A phenylalanine on a loop of phage antitermination protein Q marked one end of the site studied here. Beyond it lay a largely helical surface of aliphatic and tyrosine side chains, bordered by lysines and an arginine. All structures and binding outcomes below were predicted by computation, and none was measured.

Target sequence: MRDMSKVLERWGGWAASDHAGVDYSHIAAGFKGLLPQSGKMRLSCTDDDGLIIEGCLAQLKKRKPYEHSLLVAHYLYGISKRKIAKVRKKDEKLIRIEIQMAEGFIDGCLSMLDVCLEMDGIV

Starting minibinder, 86 residues: SSERRKRIAERLLKEAVKRLKASGEYSPESYERWRAIAELLANVEMGNPEKAEELARKMWEARDEEEAEDLFLKLLIESIHARKNQ

The two are predicted to dock like this:
């Protein structure tokens, strides 16, 4: 059974390494000490796994762009759920529930694709 | 969206550099910070120019590092949301 927080954590490390077209490195360089450093200190995944997860995230973005932004903020940019709640002026409990629902969406996408991730042997 | 966003980011960074030099605050650190801010603001401007202007003004007017960090995180989240278009 898949731990979606660990899957998305590894996706975040993969995406932060200039995979999938995100501009993480410039953002991280401008905000040292606030965002995690890009590169070698984050767990990652294979390109094949990263691309599969990117496809699932693209489906979430089309249907639920707010929830997509929460996953990206938390797993790519490393913003804590508490900090997200503070800056969005929302209850932290609500943010945690919304992230869990978004994680369930991605898990559902992976289940429908009926794929085994290479990371499934590790996480 | 890539070319238009890039042109907006370049314009915002040039304006920031001019302002930093005029105030004597230009440094490698402030440049990297405003390069990041300009990229994030460009994403917001693509979807909502008035919101981008408001956030830019608040970033310039931040009174201390704690307020600047909170505004940066708000800008980052708004930027992620605004990129939904492509």
């Amino acid at each position: 059974m898949r731990d979606m927080s660990k899957v998305l954590e590894r996706w975040g490390g993969w995406a932060a390494s200039d995979h999938a077209g995100v501009d993480y490195s410039h953002i991280a360089a401008g905000f040292k000490g606030l965002l995690p450093q890009s590169g070698k200190m984050r767990l990652s995944c294979t390109d094949d796994d990263g691309l599969i997860i990117e496809g699932c995230l693209a489906q979430l973005k089309k249907r639920k762009p707010y929830e997509h932004s929460l996953l990206v903020a938390h797993y790519l940019y490393g913003i804590s759920k508490r900090k997200i709640a503070k800056v969005r002026k929302k209850d932290e409990k609500l943010i945690r529930i919304e992230i869990q629902m978004a994680e369930g969406f991605i898990d559902g996408c992976l289940s429908m694709l009926d794929v085994c991730l290479e990371m499934d042997g590790i996480v | 969206s890539s070319e238009r966003r890039k042109r907006i980011a370049e314009r915002l960074l040039k304006e920031a550099v001019k302002r930093l030099k005029a105030s004597g605050e230009y440094s490698p650190e402030s440049y990297e910070r405003w390069r990041a801010i300009a990229e994030l603001l460009a994403n917001v401007e693509m979807g909502n120019p008035e919101k981008a202007e408001e956030l830019a003004r608040k970033m310039w007017e931040a009174r201390d590092e704690e307020e600047a960090e909170d505004l940066f995180l708000k800008l980052l989240i708004e930027s992620i949301h605004a990129r939904k278009n492509q």

Binder helix 2 lay against target His26, Ile27 and Phe31, while helix 4 ran from the same loop across the helical surface. Each mutant was built on and compared with the working design, the best sequence up to that point. All substitutions were in the binder.

The first mutant carried tyrosine in place of Arg33, which had rested on target Phe31, and tryptophan in place of Phe72, which had nestled among target Ile27, Phe31 and Leu34. Relative to the starting design, the pair sharply lowered predicted affinity. No reliable binding arrangement emerged. Tryptophan may have been too large for the space, but neither substitution was tested alone.

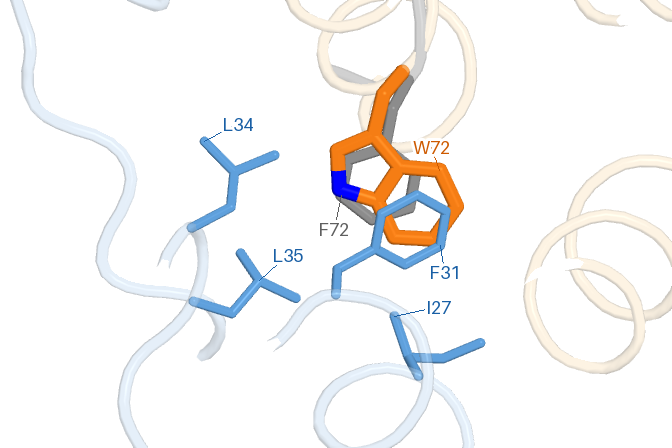
Tryptophan (orange) in place of binder Phe72 (gray), with target Ile27, Phe31, Leu34 and Leu35 (blue). Dashes in these pictures mark polar contacts in a single prediction; the description keeps to bonds found in a majority of the models.

Leucine in place of Lys74 changed a side chain that had only grazed target Val87. Binding was expected to be much weaker than the working design's. The complex could not be modelled with confidence, so no contacts explained the loss.

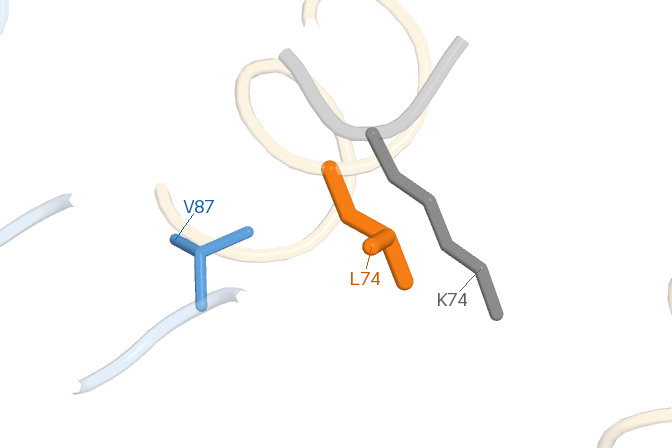
Leucine in place of binder Lys74, with target Val87.

Alanine in place of Glu66 and arginine in place of Lys74 altered marginal contacts with target Lys86 and Val87, respectively. Together they greatly destabilized the modelled complex. The binder's placement became uncertain. Removing an acid near the target's basic border could have contributed.

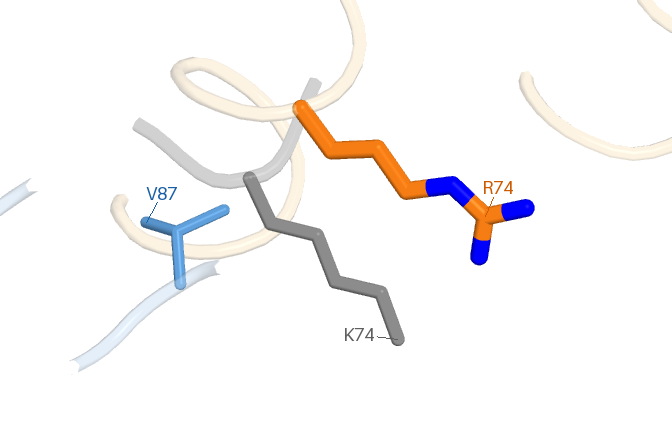
Arginine in place of binder Lys74, with target Val87.

Methionine was put in place of Asn85, which sat at the end of helix 4 without a consistent target contact. Applied to the working design, this was predicted to favor binding. Methionine lay against target Ala58 and Lys61, and the backbone of binder Ile80 gained a hydrogen bond to that lysine, although binder Lys84 lost its packing. The flexible, nonpolar side chain probably anchored the helix end on the alanine's methyl group and the lysine's hydrocarbon stem. The substitution was carried forward.

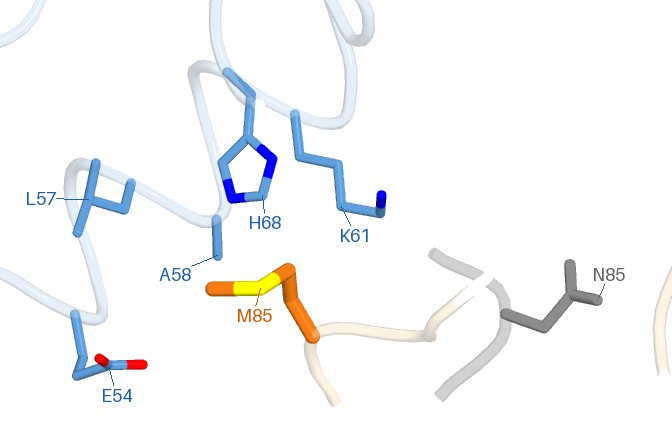
Methionine in place of binder Asn85, with target Glu54, Leu57, Ala58, Lys61 and His68.

On helix 2, tyrosine in place of Glu32 was combined with histidine in place of Arg33. The glutamate had skimmed target Ala29, Gly30 and Lys32, and the arginine had leaned on target Phe31. Against the working design, computed affinity fell steeply. No dependable structure resulted. Histidine may have lacked arginine's reach across the aromatic ring, though the tyrosine could also have been responsible.

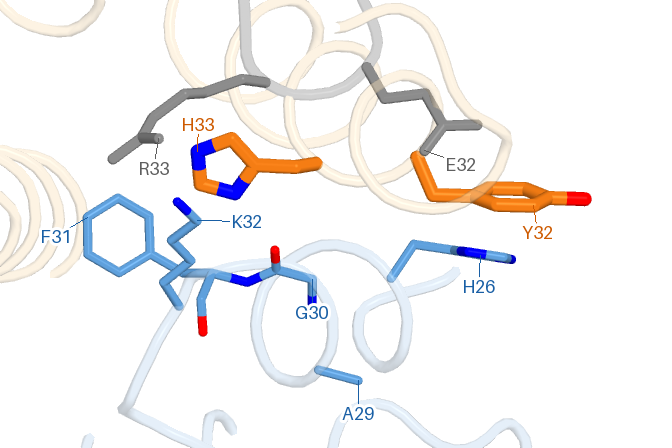
Tyrosine and histidine in place of binder Glu32 and Arg33, with target His26, Ala29, Gly30, Phe31 and Lys32.

Arginine in place of Glu78 reversed a charge in light contact with target Arg88. This mutant was expected to bind far more weakly than the working design. Its position on the target was unresolved, but repulsion between the two arginines was a plausible cause.

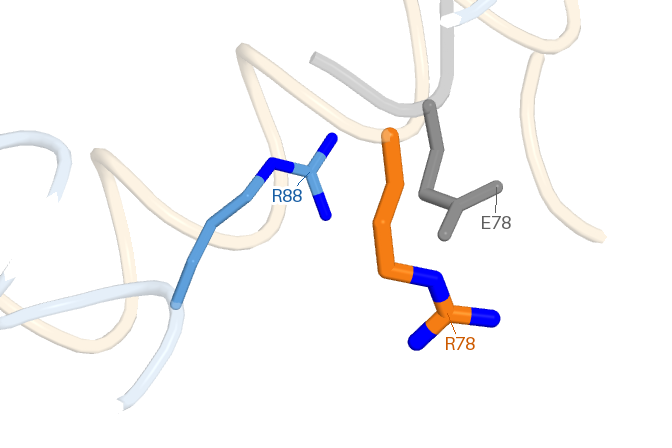
Arginine in place of binder Glu78, with target Arg88.

Another mutant had methionine in place of Leu76, which had contacted target Tyr77, and glutamate in place of Met85, which had covered target Ala58 and Lys61. The predicted outcome was a much less stable complex. Binder Met76 reached target Ile27, Leu35, Tyr77 and Ile79, but Glu85 found no lasting partner, and binder Ile80 lost its backbone hydrogen bond. Losing the terminal anchor may have outweighed the broader packing at position 76.

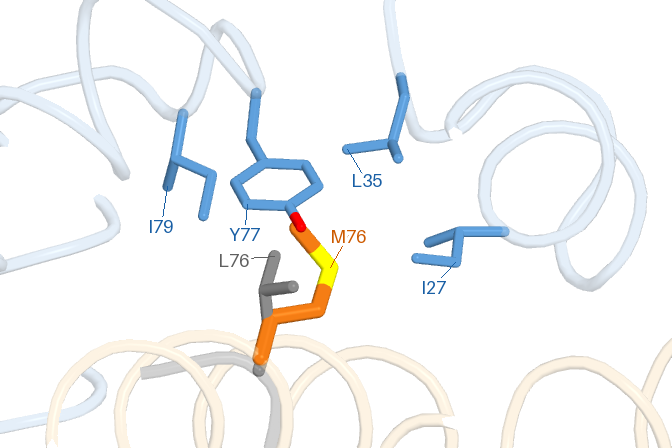
Methionine in place of binder Leu76, with target Ile27, Leu35, Tyr77 and Ile79.

Alanine in place of Leu40, which had sat against target Ile27, was paired with leucine in place of Lys74, still at the fringe of target Val87. In the working design, the combination favored predicted binding. Binder Ala40 made no regular contact, but Leu74 settled onto target Val87 and binder Leu76 gained target Ile27. Because Leu74 alone had fared poorly in the starting design, its effect apparently depended on context, perhaps the room left by Ala40 or the presence of Met85. Both substitutions were kept.

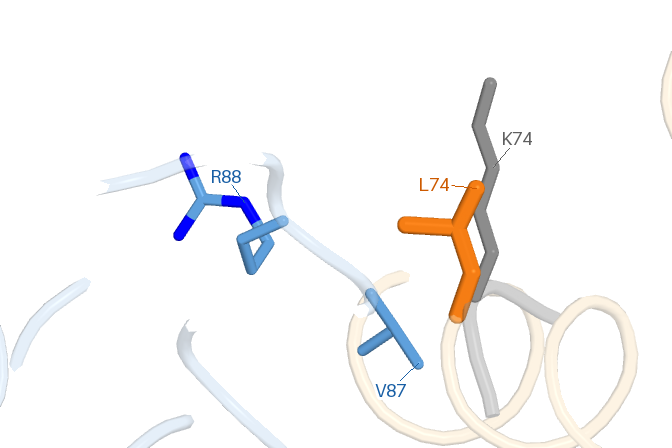
Leucine in place of binder Lys74, with target Val87 and Arg88.

Threonine was put in place of Arg35, which had lain along target His26 and hydrogen-bonded to it. With the working design as the baseline, this greatly reduced predicted affinity. The binder could not be placed reliably. A short, beta-branched residue probably could not span the same distance and may have suited the helix less well.

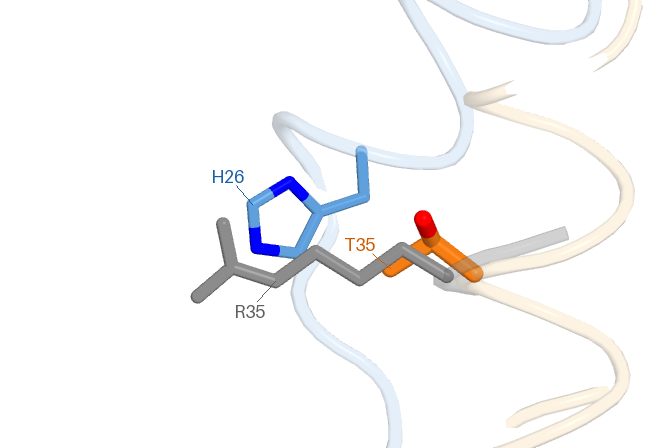
Threonine in place of binder Arg35, with target His26.

Isoleucine in place of Arg33, a partner of target Phe31, came with histidine in place of Asn43, which had no persistent target contact. Expected binding was far below the working design's. Isoleucine merely brushed target Gly30 and Phe31, and the histidine remained unengaged. Binder Ile77 gained target Ile79, but binder Arg35 lost its hydrogen bond and Leu73 parted from target Leu34. Poorer coverage of the loop phenylalanine was one possible explanation.

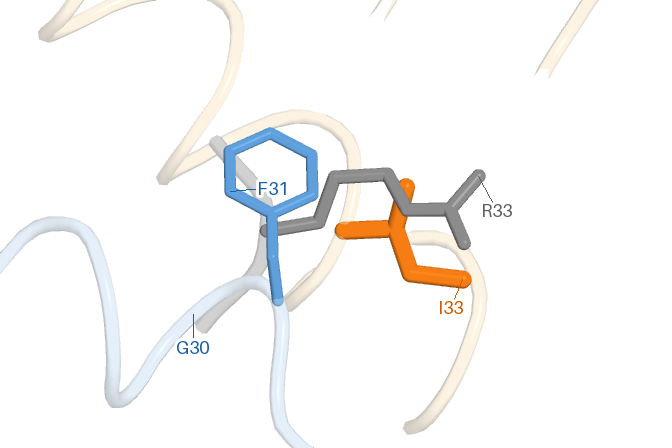
Isoleucine in place of binder Arg33, with target Gly30 and Phe31.

Helix 4 then received proline in place of Asp70 and arginine in place of Ile77. The aspartate had formed salt bridges with target Lys83 and Lys86 and touched Val87, while the isoleucine had fitted against target Ile84 and Arg88. The pair severely destabilized the computed complex. No trustworthy arrangement was found. Either change could have sufficed, since proline removed an acid and tends to disrupt helices, and arginine brought positive charge to a nonpolar contact beside another arginine.

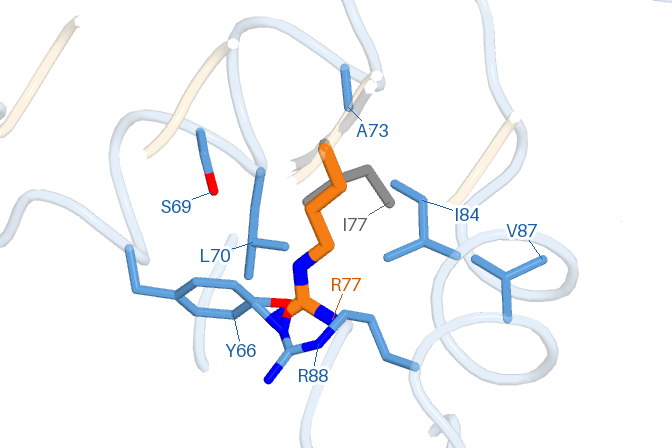
Arginine in place of binder Ile77, with target Tyr66, Ser69, Leu70, Ala73, Ile84, Val87 and Arg88.

Threonine in place of Glu32 altered a residue only just within reach of target Ala29 and Gly30. Applied to the working design, it strongly disfavored modelled binding. Threonine held no steady contact, and the binder shifted, taking its Arg33 and Ile37 off target Phe31 and ending the packing of its Arg35 on target His26. Threonine's low helix propensity may have unsettled helix 2.

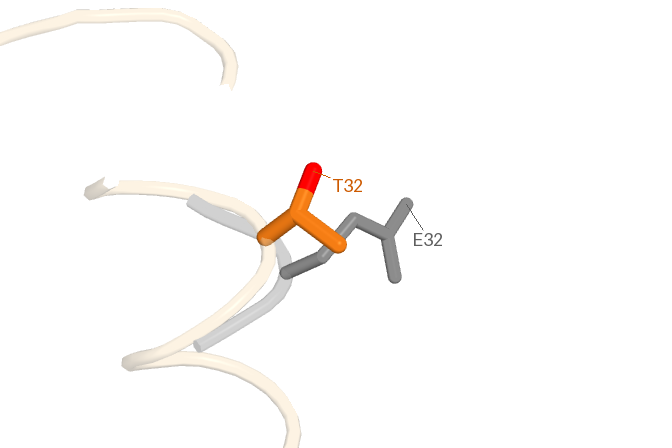
Threonine in place of binder Glu32.

Glutamine was put in place of Ile80, which had been enclosed by target Ser69, Val72, Ala73 and Tyr77. The mutant was predicted to bind much less tightly than the working design. Its bound structure was uncertain, but a polar amide would probably have found too few hydrogen-bond partners in this mostly nonpolar pocket.

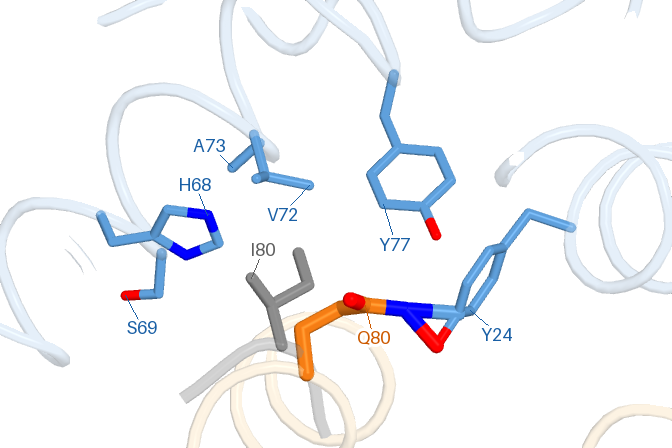
Glutamine in place of binder Ile80, with target Tyr24, His68, Ser69, Val72, Ala73 and Tyr77.

Tryptophan in place of Ala36 enlarged a residue that had abutted target Ile27. This destabilized the predicted complex, though less drastically than the preceding substitution. The ring spread over target Ile27, Gly30 and Phe31, but binder Arg35 lost target His26 and binder Leu73 lost target Leu34. The added bulk seemed to gain local contact at its neighbors' expense.

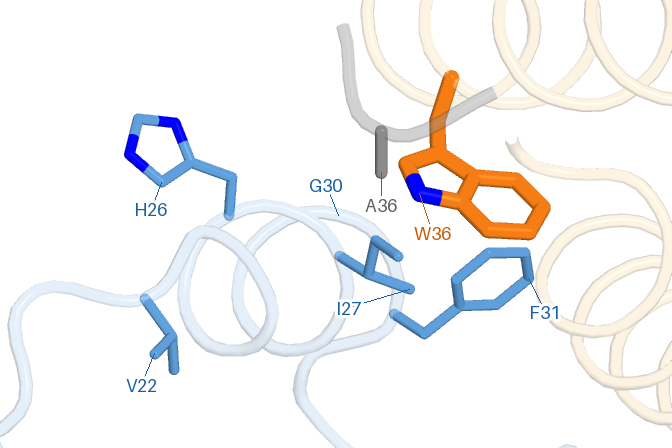
Tryptophan in place of binder Ala36, with target Val22, His26, Ile27, Gly30 and Phe31.

Leucine in place of Glu32, which had lightly touched target Ala29 and Gly30, accompanied alanine in place of Lys84, which by then lay against target Lys61. Relative to the working design, the pair raised predicted affinity. Leucine remained peripheral, while alanine met target Lys61 and Pro65. Binder Ala36 gained target Phe31, binder Ile77 gained target Ile79, and binder Arg83 formed a salt bridge with target Asp23, although binder Arg35 lost its hydrogen bond. Both new residues suit helices, and removing a lysine beside a target lysine may have helped, but their contributions were not separated. Both were retained.

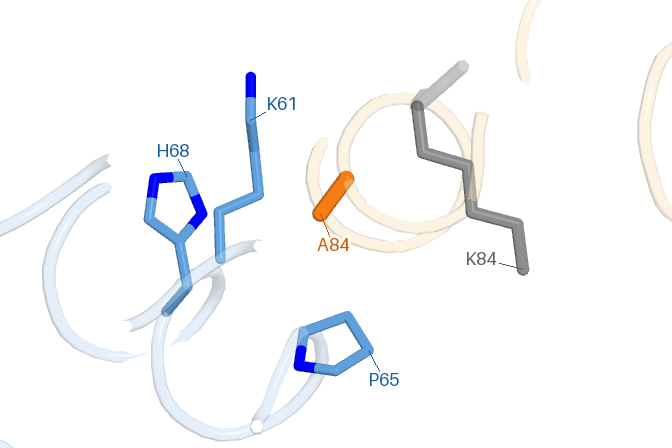
Alanine in place of binder Lys84, with target Lys61, Pro65 and His68.

Isoleucine in place of Ala36, which had adjoined target Ile27 and Phe31, was combined with proline in place of Arg83, the salt-bridge partner of target Asp23. Binding was expected to be far weaker than the working design's. The binder moved, neither new residue held a contact, and binder Arg35 and Glu39 lost interactions with target His26. Crowding at position 36 and distortion of helix 4 by proline were both plausible causes.

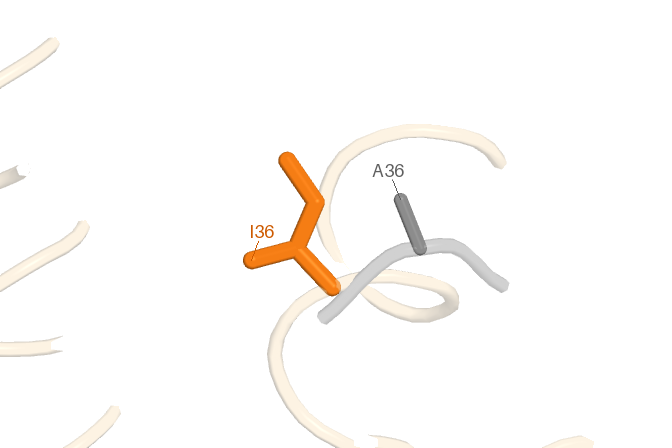
Isoleucine in place of binder Ala36.

The best design overall carried leucine in place of Glu32 and Lys74, alanine in place of Leu40 and Lys84, and methionine in place of Asn85. Its interface was modelled with confidence, and its predicted binding was far better than the starting design's.

Final sequence: SSERRKRIAERLLKEAVKRLKASGEYSPESYLRWRAIAEALANVEMGNPEKAEELARKMWEARDEEEAEDLFLLLLIESIHARAMQ

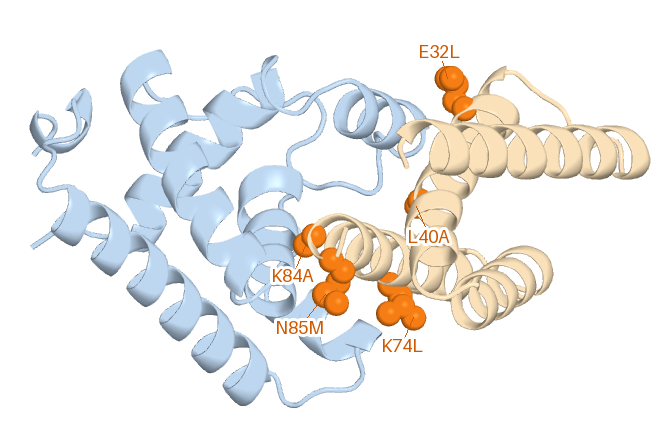
The final complex, with the target in pale blue, the binder in pale orange and side chains that differ from the start as orange spheres.

Taken together, the predictions favored a binder with a continuous nonpolar face on helix 4. Binder Phe72 and Leu73 met the target loop bearing Phe31 and Leu34, Leu76 and Ile77 converged on target Ile79, and Ile80 filled the pocket beside target Val72 and Ala73. Methionine suited position 85, ending up against target Pro65. Alanine at 40 and 84 and leucine at 32 and 74 were favored only within paired substitutions. Complementary charges lined this face, with binder Glu66, Asp70 and Glu78 opposite the target's Lys83, Lys86 and Arg88 cluster, and binder Arg83 opposite target Asp23.

On helix 2, the predictions favored a small residue at 36, flanked by long arginines at 33 and 35 that reached target Phe31 and His26. They argued against a polar residue at 80, positive charge at 78, bulk at 36 and threonine at 32 or 35. Less directly, paired substitutions counted against proline in helix 4, tryptophan at 72, arginine at 77 and glutamate at 85. Broader contact at one position did not improve predicted binding in the mutants that gave up the terminal anchor or loosened their hold on the target loop.